# Side-chain substitutions in a nanobody directed at a Shewanella orphan protein

The starting design was a 116-residue nanobody (VHH) that could not be placed with confidence on its target, an orphan protein from Shewanella. All structures and binding outcomes described here were predicted, not measured.

Target sequence, possibly one domain of the protein: MSMPKKLSVLCRVEPGCLGPDGREHIEAFCNLAQQAMKHFAVDLVTWTLVPRYDKTLPEMEYSIDNKWLSRSQVSIYFNTLGQDLDTFEEVFNDKLTAFINLYLARKS

Starting design: QLQLVESGGGLVQAGGSLRLSCTASGSTAVMGWFRQGPGKEREFVAYIIISIGSTYYADSVKGRFTISRDNAKNTLYLQMNSLKSEDTAVYYCAAISADFSPALVWGKGTRVTVSS

Predicted structure:
């Protein structure tokens, strides 16, 4: 088993979260949100935020060294760092939702 | 938990200027200002993305208000120039934290009254 490495997190964002015109804004949103979030948990993870155009793909995927991890493997990885995966995802989703709301609020 | 403290509100004559401050107790990813005028819903004023310094303004304040930040003091500013009576409101600082604390945090607000 190799030494733990920094976890890569791929987050797919539903265009519908941005309202009926979401597809027109989702790529710009993801780029901006990635910059806003770039220092969140930077000691634990590397983030990539992309649009979720294909609903058959999950909203969250995790990898180390380009190897996909199951949810139980990710949970074990977080536990070795003294972290809880469900808490991590809950906090991240709260921050993403907050940024969505700020992004939408800029239209006065 | 992240806390935000606003200051700098007060009474000012139309056409005047005022600077609001908001000090954050922890790391932030986004900081901004909202306001609520008498009998109105809370509305967006401005925000800044901390990592890249990009700023965004409501149309009603563009050219008159400037949002900025002092990294050393962890303090957000709103410079308000050419104030109008319709700018009368309670101004709230808001932030998205950069750590594992709650995502969106609001200050208690600071009152700005613009008199004619």
């Amino acid at each position: 088993m190799s030494m733990p490495k920094k976890l890569s997190v791929l987050c797919r964002v539903e265009p519908g979260c941005l309202g009926p015109d979401g597809r027109e804004h989702i790529e710009a949103f993801c780029n901006l949100a990635q910059q806003a979030m770039k220092h969140f948990a930077v000691d634990l993870v590397t983030w990539t935020l992309v649009p979720r155009y294909d609903k058959t793909l999950p909203e969250m995927e995790y990898s180390i060294d380009n190897k996909w991890l199951s949810r139980s493997q990710v949970s074990i990885y977080f536990n070795t760092l003294g972290q809880d995966l469900d808490t991590f995802e809950e906090v991240f989703n709260d921050k993403l939702t907050a940024f969505i709301n700020l992004y939408l609020a800029r239209k006065s | 938990q992240l806390q935000l403290v606003e200051s700098g509100g007060g009474l000012v004559q139309a056409g005047g200027s005022l600077r609001l401050s908001c000090t954050a107790s922890g790391s932030t990813a986004v900081m901004g200002w909202f306001r609520q005028g008498p009998g109105k819903e809370r509305e967006f004023v401005a925000y800044i993305i901390i990592s890249i310094g990009s700023t965004y303004y409501a149309d009603s304040v563009k050219g008159r208000f400037t949002i900025s930040r002092d990294n050393a003091k962890n303090t957000l500013y709103l410079q308000m120039n050419s104030l109008k009576s319709e700018d009368t409101a309670v101004y709230y600082c808001a932030a998205i934290s950069a750590d594992f604390s709650p995502a969106l945090v609001w200050g208690k607000g600071t009152r700005v009254t613009v008199s004619s």

Residues are numbered sequentially along each chain, not by an antibody convention. Every substitution was in the binder, and each mutant was built from, and compared with, the best design so far.

## 1. S101G

S101 lay in CDR3, the third binding loop, and had no assignable contacts. With S101G, the binder was predicted to grip the target far better, and the substitution was carried forward. G101 only grazed target K95, so glycine may have helped by permitting a backbone shape that seated the loop.

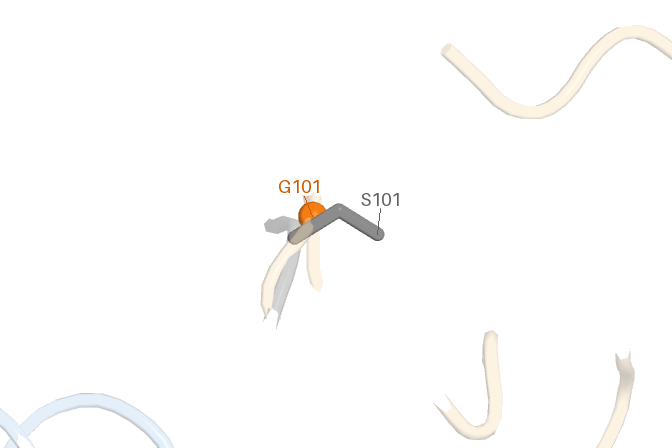
S101G, with no target residue near enough to draw; close-ups show old side chains in gray, new ones in orange and target residues in blue. The close-ups each come from a single predicted structure, whose polar contacts are dashed; only those that persist from model to model count as bonds in the text.

## 2. Y56E and I96Y

Y56, beside CDR2, rested on target L32 and R106, while I96 in CDR3 met target K95, A98, F99 and L102. As a result of Y56E and I96Y, much predicted affinity was lost. E56 formed a salt bridge with target R106 but left L32. Y96 reached target A36 and M37, left L102 and hydrogen-bonded to the K95 backbone, while binder I49 lost target A36. The new polar bonds apparently could not offset the rearranged packing, though neither substitution was isolated.

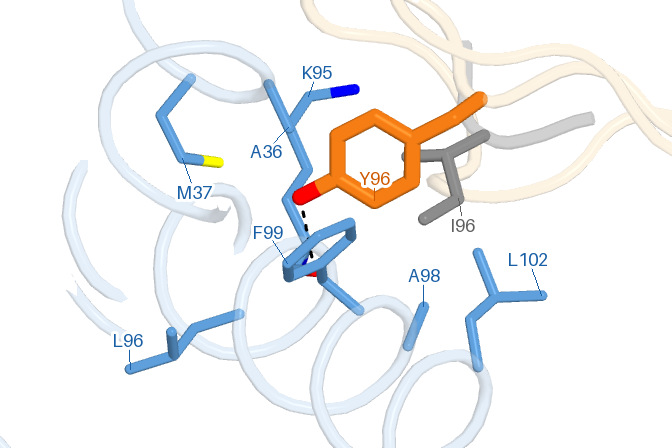
I96Y among target A36, M37, K95, A98, F99 and L102.

## 3. I49L

I49, in CDR2, occupied a hydrophobic patch formed by target L32, A36 and F99. Predicted binding after I49L was worse than that of the best design so far. Leucine retained only target F99, suggesting that isoleucine's branch near the backbone fitted the patch more closely.

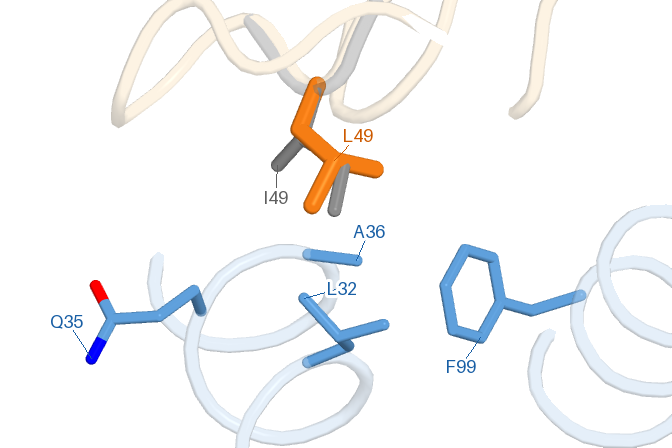
I49L with target L32, Q35, A36 and F99.

## 4. I49R

The same isoleucine, against target L32, A36 and F99, next became arginine. In terms of modelled binding, I49R was a large step backward. No reliable pose emerged, probably because a long, charged side chain was ill suited to this nonpolar patch.

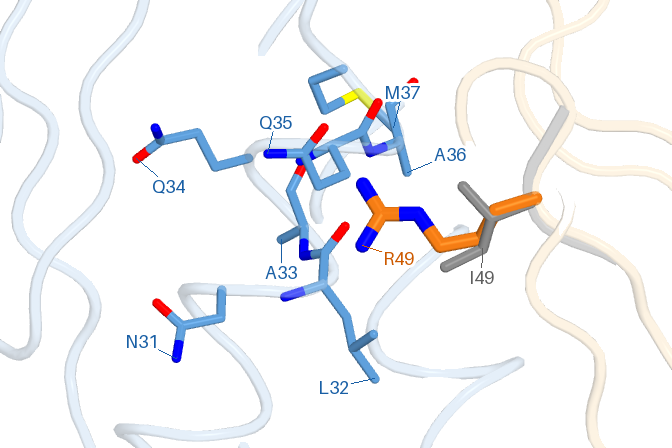
I49R laid onto the earlier design's pose, beside target residues N31 to M37.

## 5. I49L and F100I

This mutant paired I49L, at the patch of target L32, A36 and F99, with F100I in CDR3, where the ring had touched target loop residues F40 and Q83. The pair worsened predicted binding greatly. The binder's placement became uncertain, and since I49L alone had cost less, losing the ring probably added to the damage.

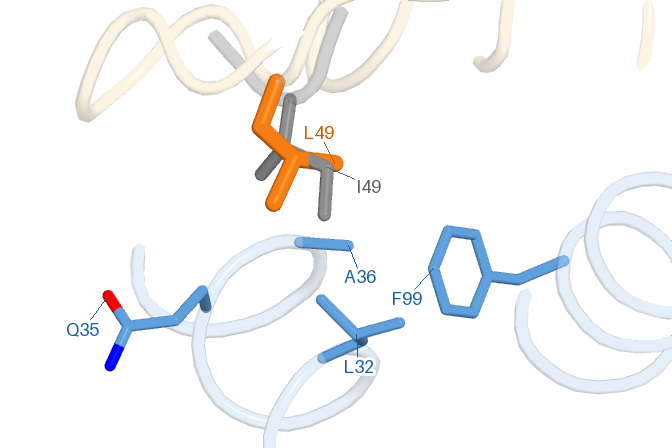
I49L in the double mutant, with target L32, Q35, A36 and F99.

## 6. A98W and A103K

Two CDR3 alanines were enlarged: binder A98 had brushed target H39, F40 and K95, and A103 had sat against target D94 and K95. With A98W and A103K, the binder was expected to hold the target far less well. It found no settled position. Crowding at either site was plausible, but the two effects could not be separated.

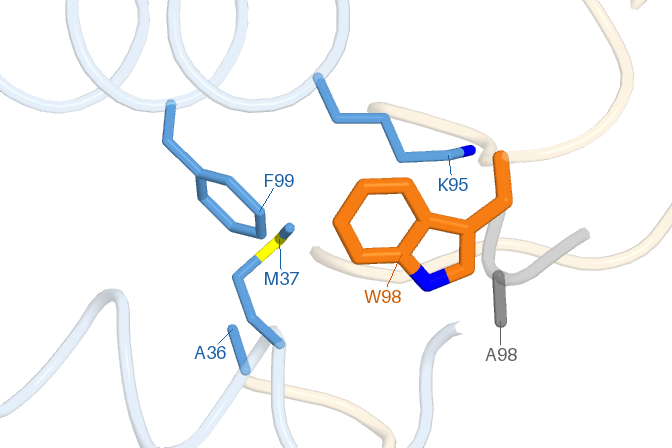
A98W with target A36, M37, K95 and F99.

## 7. D99N

Binder D99 made a backbone hydrogen bond to target K95. As a result of D99N, predicted affinity was lost. N99 kept that bond, so the contacts did not explain the decline, although removing a negative charge near the lysine may have contributed.

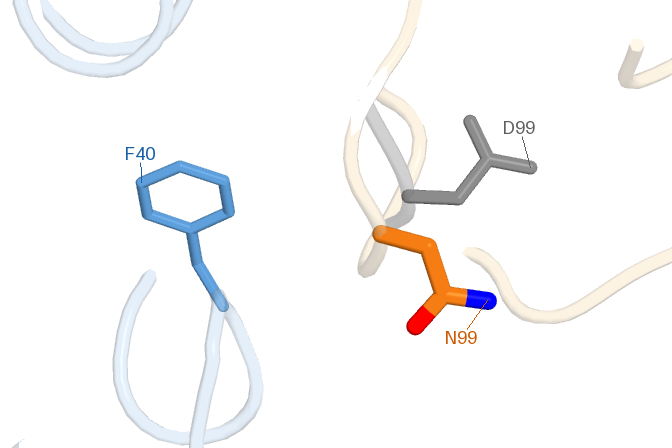
D99N with target F40.

## 8. S97I and D99E

S97 and D99 both made backbone hydrogen bonds to target K95, to which the serine made a further hydrogen bond. Computed binding after S97I and D99E was far worse than that of the best design so far. The backbone bonds survived, but the serine's additional bond did not. Loss of its hydroxyl was a likely factor, though the longer glutamate may also have mattered.

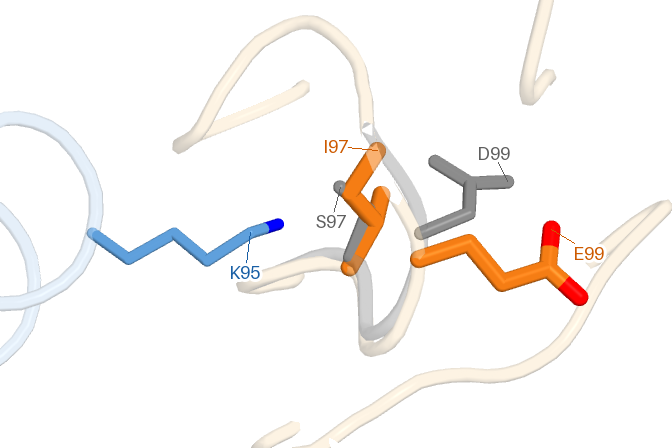
S97I and D99E with target K95.

## 9. P102Q

P102, in CDR3, made only glancing contact with target K95. For predicted binding, P102Q was a step backward. Q102 nevertheless gained a backbone hydrogen bond to that lysine, suggesting that proline's restraint on the loop was worth more than the bond.

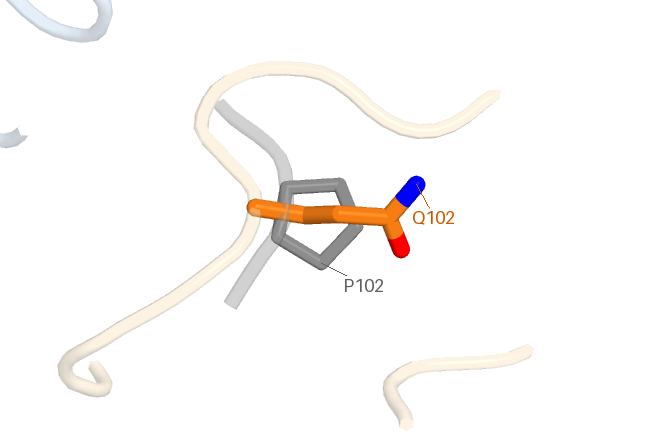
P102Q, with no target residue within drawing distance.

## 10. P102S

The same proline, at the fringe of target K95, was changed to serine. P102S tended to worsen modelled binding. Contact with the lysine stayed marginal, and the decline with both a small and a larger replacement again pointed to a role for proline in loop shape.

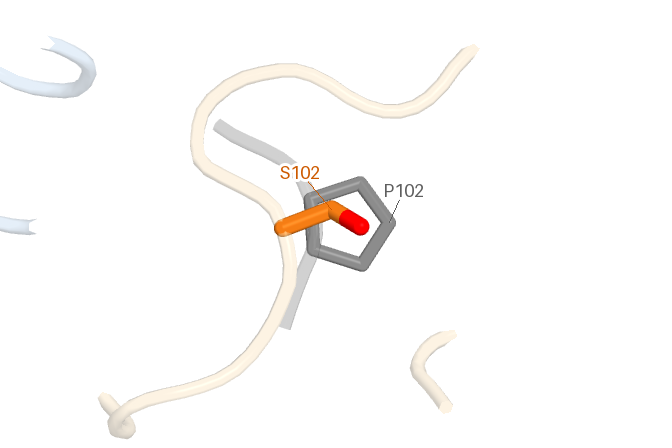
P102S, with no target residue close enough to show.

## 11. F100I

F100, which lay against target F40 and Q83, was now replaced alone. With F100I, the predicted grip on the target was far weaker. I100 kept target F40 and exchanged Q83 for F88. A shorter, branched side chain probably could not reproduce the broad face of a ring.

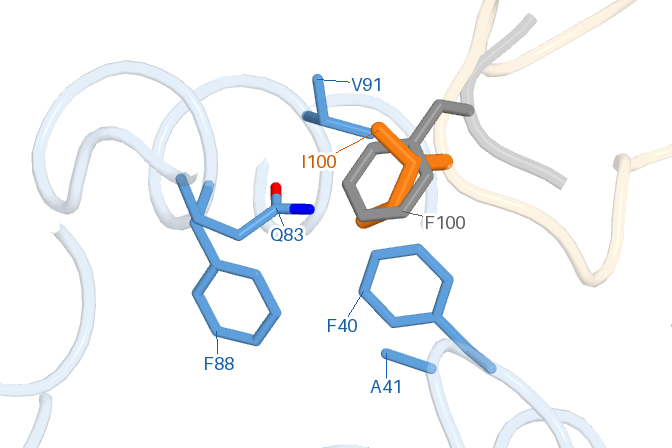
F100I with target F40, Q83, F88 and V91.

## 12. I96L and F100Y

I96 contacted target K95, A98, F99 and L102, and F100 contacted target F40 and Q83. Through I96L and F100Y, predicted affinity was gained, and both were carried forward. L96 kept target K95 and F99, Y100 lay on target F40 and V91, and binder Y47 gained a hydrogen bond to the backbone of target L102. These conservative substitutions may have let the binder settle differently, but neither could be credited alone.

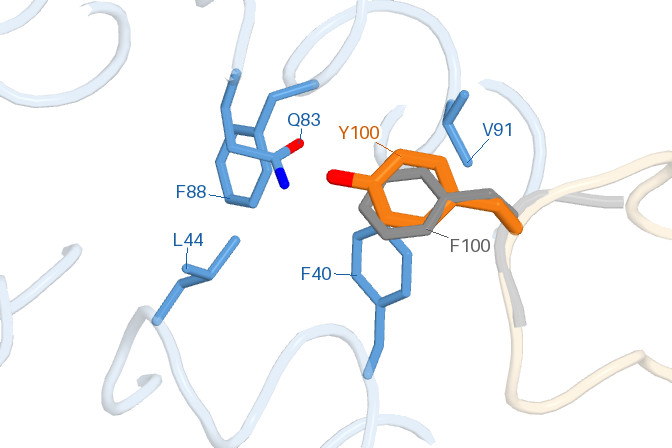
F100Y with target F40, L44, Q83, F88 and V91.

## 13. Y56N

In the updated design, Y56 leaned on target R106. Predicted binding after Y56N was far worse than that of the best design so far. N56 still touched the arginine, but binder Y47 lost its hydrogen bond to target L102. The large ring may have both covered the arginine and steadied its own neighbours.

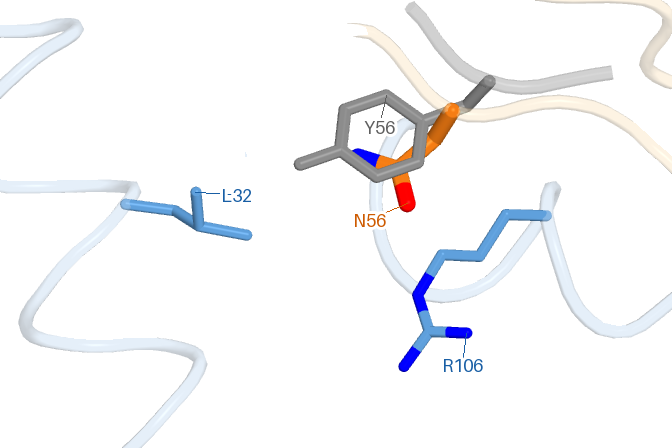
Y56N with target L32 and R106.

## 14. A103L

A103 faced a target helix at D94 and K95. In terms of computed binding, A103L was a major setback. The mutant could not be placed reliably, which suggested room for a methyl group there but little more.

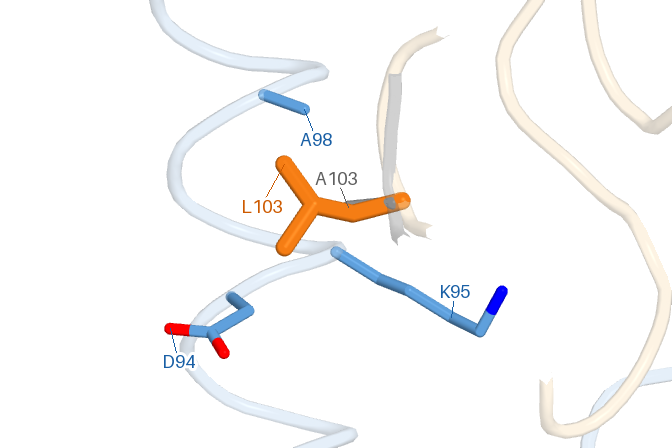
A103L with target D94, K95 and A98.

## 15. Y56W and A103Q

Larger residues replaced Y56, on target R106, and A103, on target D94 and K95. Together, Y56W and A103Q sharply worsened expected binding. Yet both kept their contacts, W56 added target L32, and Q103 hydrogen-bonded to the backbone of target K95. The contacts thus offered no explanation, although strain at binder position 103 would agree with A103L.

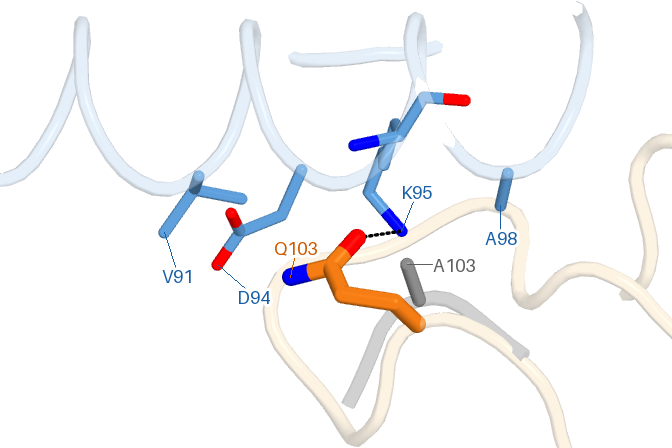
A103Q with target V91, D94, K95 and A98.

## 16. Y47L and D99Y

Y47, at the edge of CDR2, lay against target L102 and R106 and bonded to the L102 backbone, while D99 made its backbone bond to target K95. With Y47L and D99Y, the binder was predicted to grip far worse. No dependable pose remained. The lost tyrosine contacts, or the added bulk and lost charge at position 99, could have been responsible.

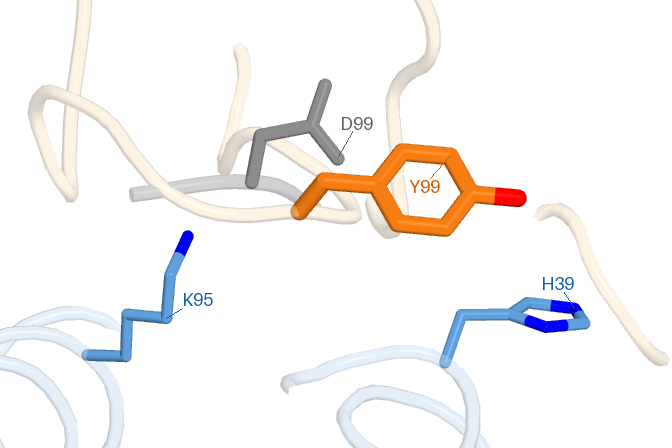
D99Y with target H39 and K95.

## 17. D99T and Y100N

D99 bonded through the backbone to target K95, and Y100 covered target F40 and V91. As a result of D99T and Y100N, modelled affinity fell. T99 preserved the backbone bond, whereas N100 made no lasting contact with the target. This fitted a preference for a ring at position 100, though removing the aspartate may have shared the cost.

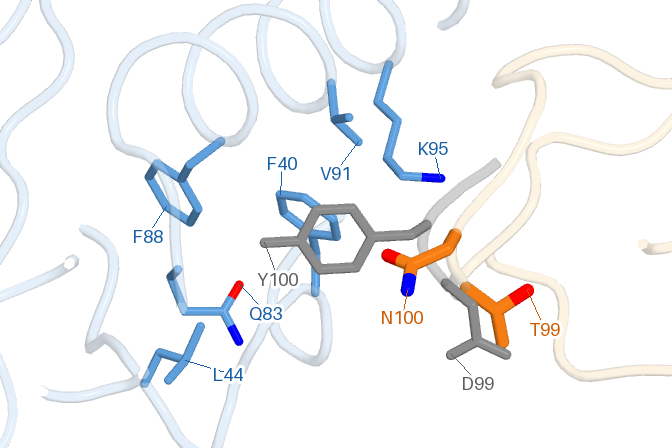
D99T and Y100N with target F40, F88, V91 and K95.

## 18. Y47R and A103I

Y47 engaged target L102 and R106, and A103 abutted target D94 and K95. Predicted binding after Y47R and A103I was far poorer than that of the best design so far. The pose was left unresolved. Repulsion from target R106 and crowding at binder position 103 were both possible causes.

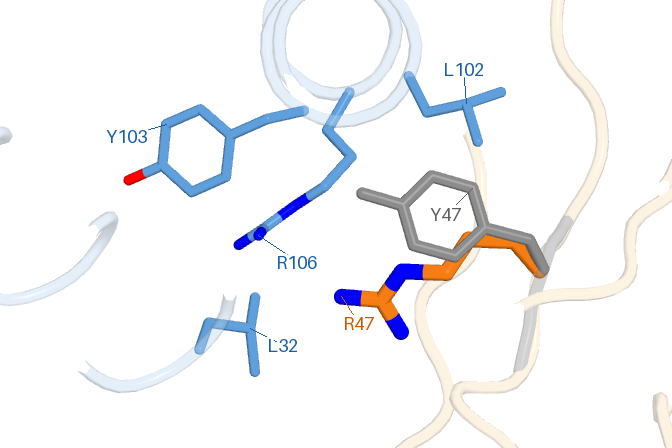
Y47R laid onto the earlier design's pose, with target L32, L102, Y103 and R106.

## 19. A29L

A29, in CDR1, scarcely reached target A36. In terms of predicted binding, A29L was an improvement over the best design so far, and it was retained. L29 nestled against target M37, H39 and F40, and binder Y100 gained contact with target T87. The longer hydrophobic side chain probably filled space that alanine had left open.

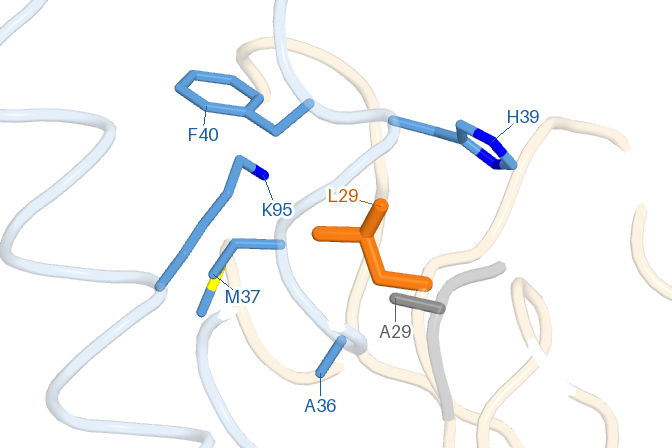
A29L with target A36, M37, H39, F40 and K95.

## The final design and the target's preferences

The best design overall combined A29L, I96L, F100Y and S101G. It had a confidently modelled interface and was predicted to bind far better than the starting design.

Final sequence: QLQLVESGGGLVQAGGSLRLSCTASGSTLVMGWFRQGPGKEREFVAYIIISIGSTYYADSVKGRFTISRDNAKNTLYLQMNSLKSEDTAVYYCAALSADYGPALVWGKGTRVTVSS

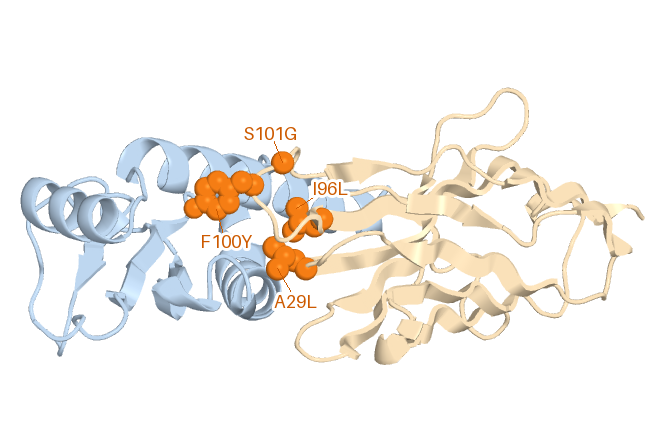
The final complex, with the target in pale blue, the binder in pale orange and side chains that differ from the start as orange spheres.

The predictions favored close hydrophobic packing on a largely helical site. This meant leucine at binder position 29 against target M37, H39 and F40, isoleucine at 49 against target A36 and F99, an aliphatic residue at 96 against target K95 and F99, and an aromatic ring at 100 against target F40, T87 and V91. Binder tyrosines 47 and 56 both rested on target R106, although the Y47 hydrogen bond was absent from the final model. Binder V30, F34, F44 and L104 extended the packing along the same target helix, and S51 and I52 met target Q35, but none of these was varied.

Around target K95, the predictions favored a compact CDR3, with S97 and D99 supplying hydrogen bonds, G101 and P102 probably setting the loop's shape, and alanine at 103. They disfavored enlarging position 103, removing the rings at 56 or 100, placing leucine or arginine at 49, and replacing D99 or P102. Several mutants gained a hydrogen bond or salt bridge and still lost predicted affinity, so fit appeared to matter more than added polar contacts.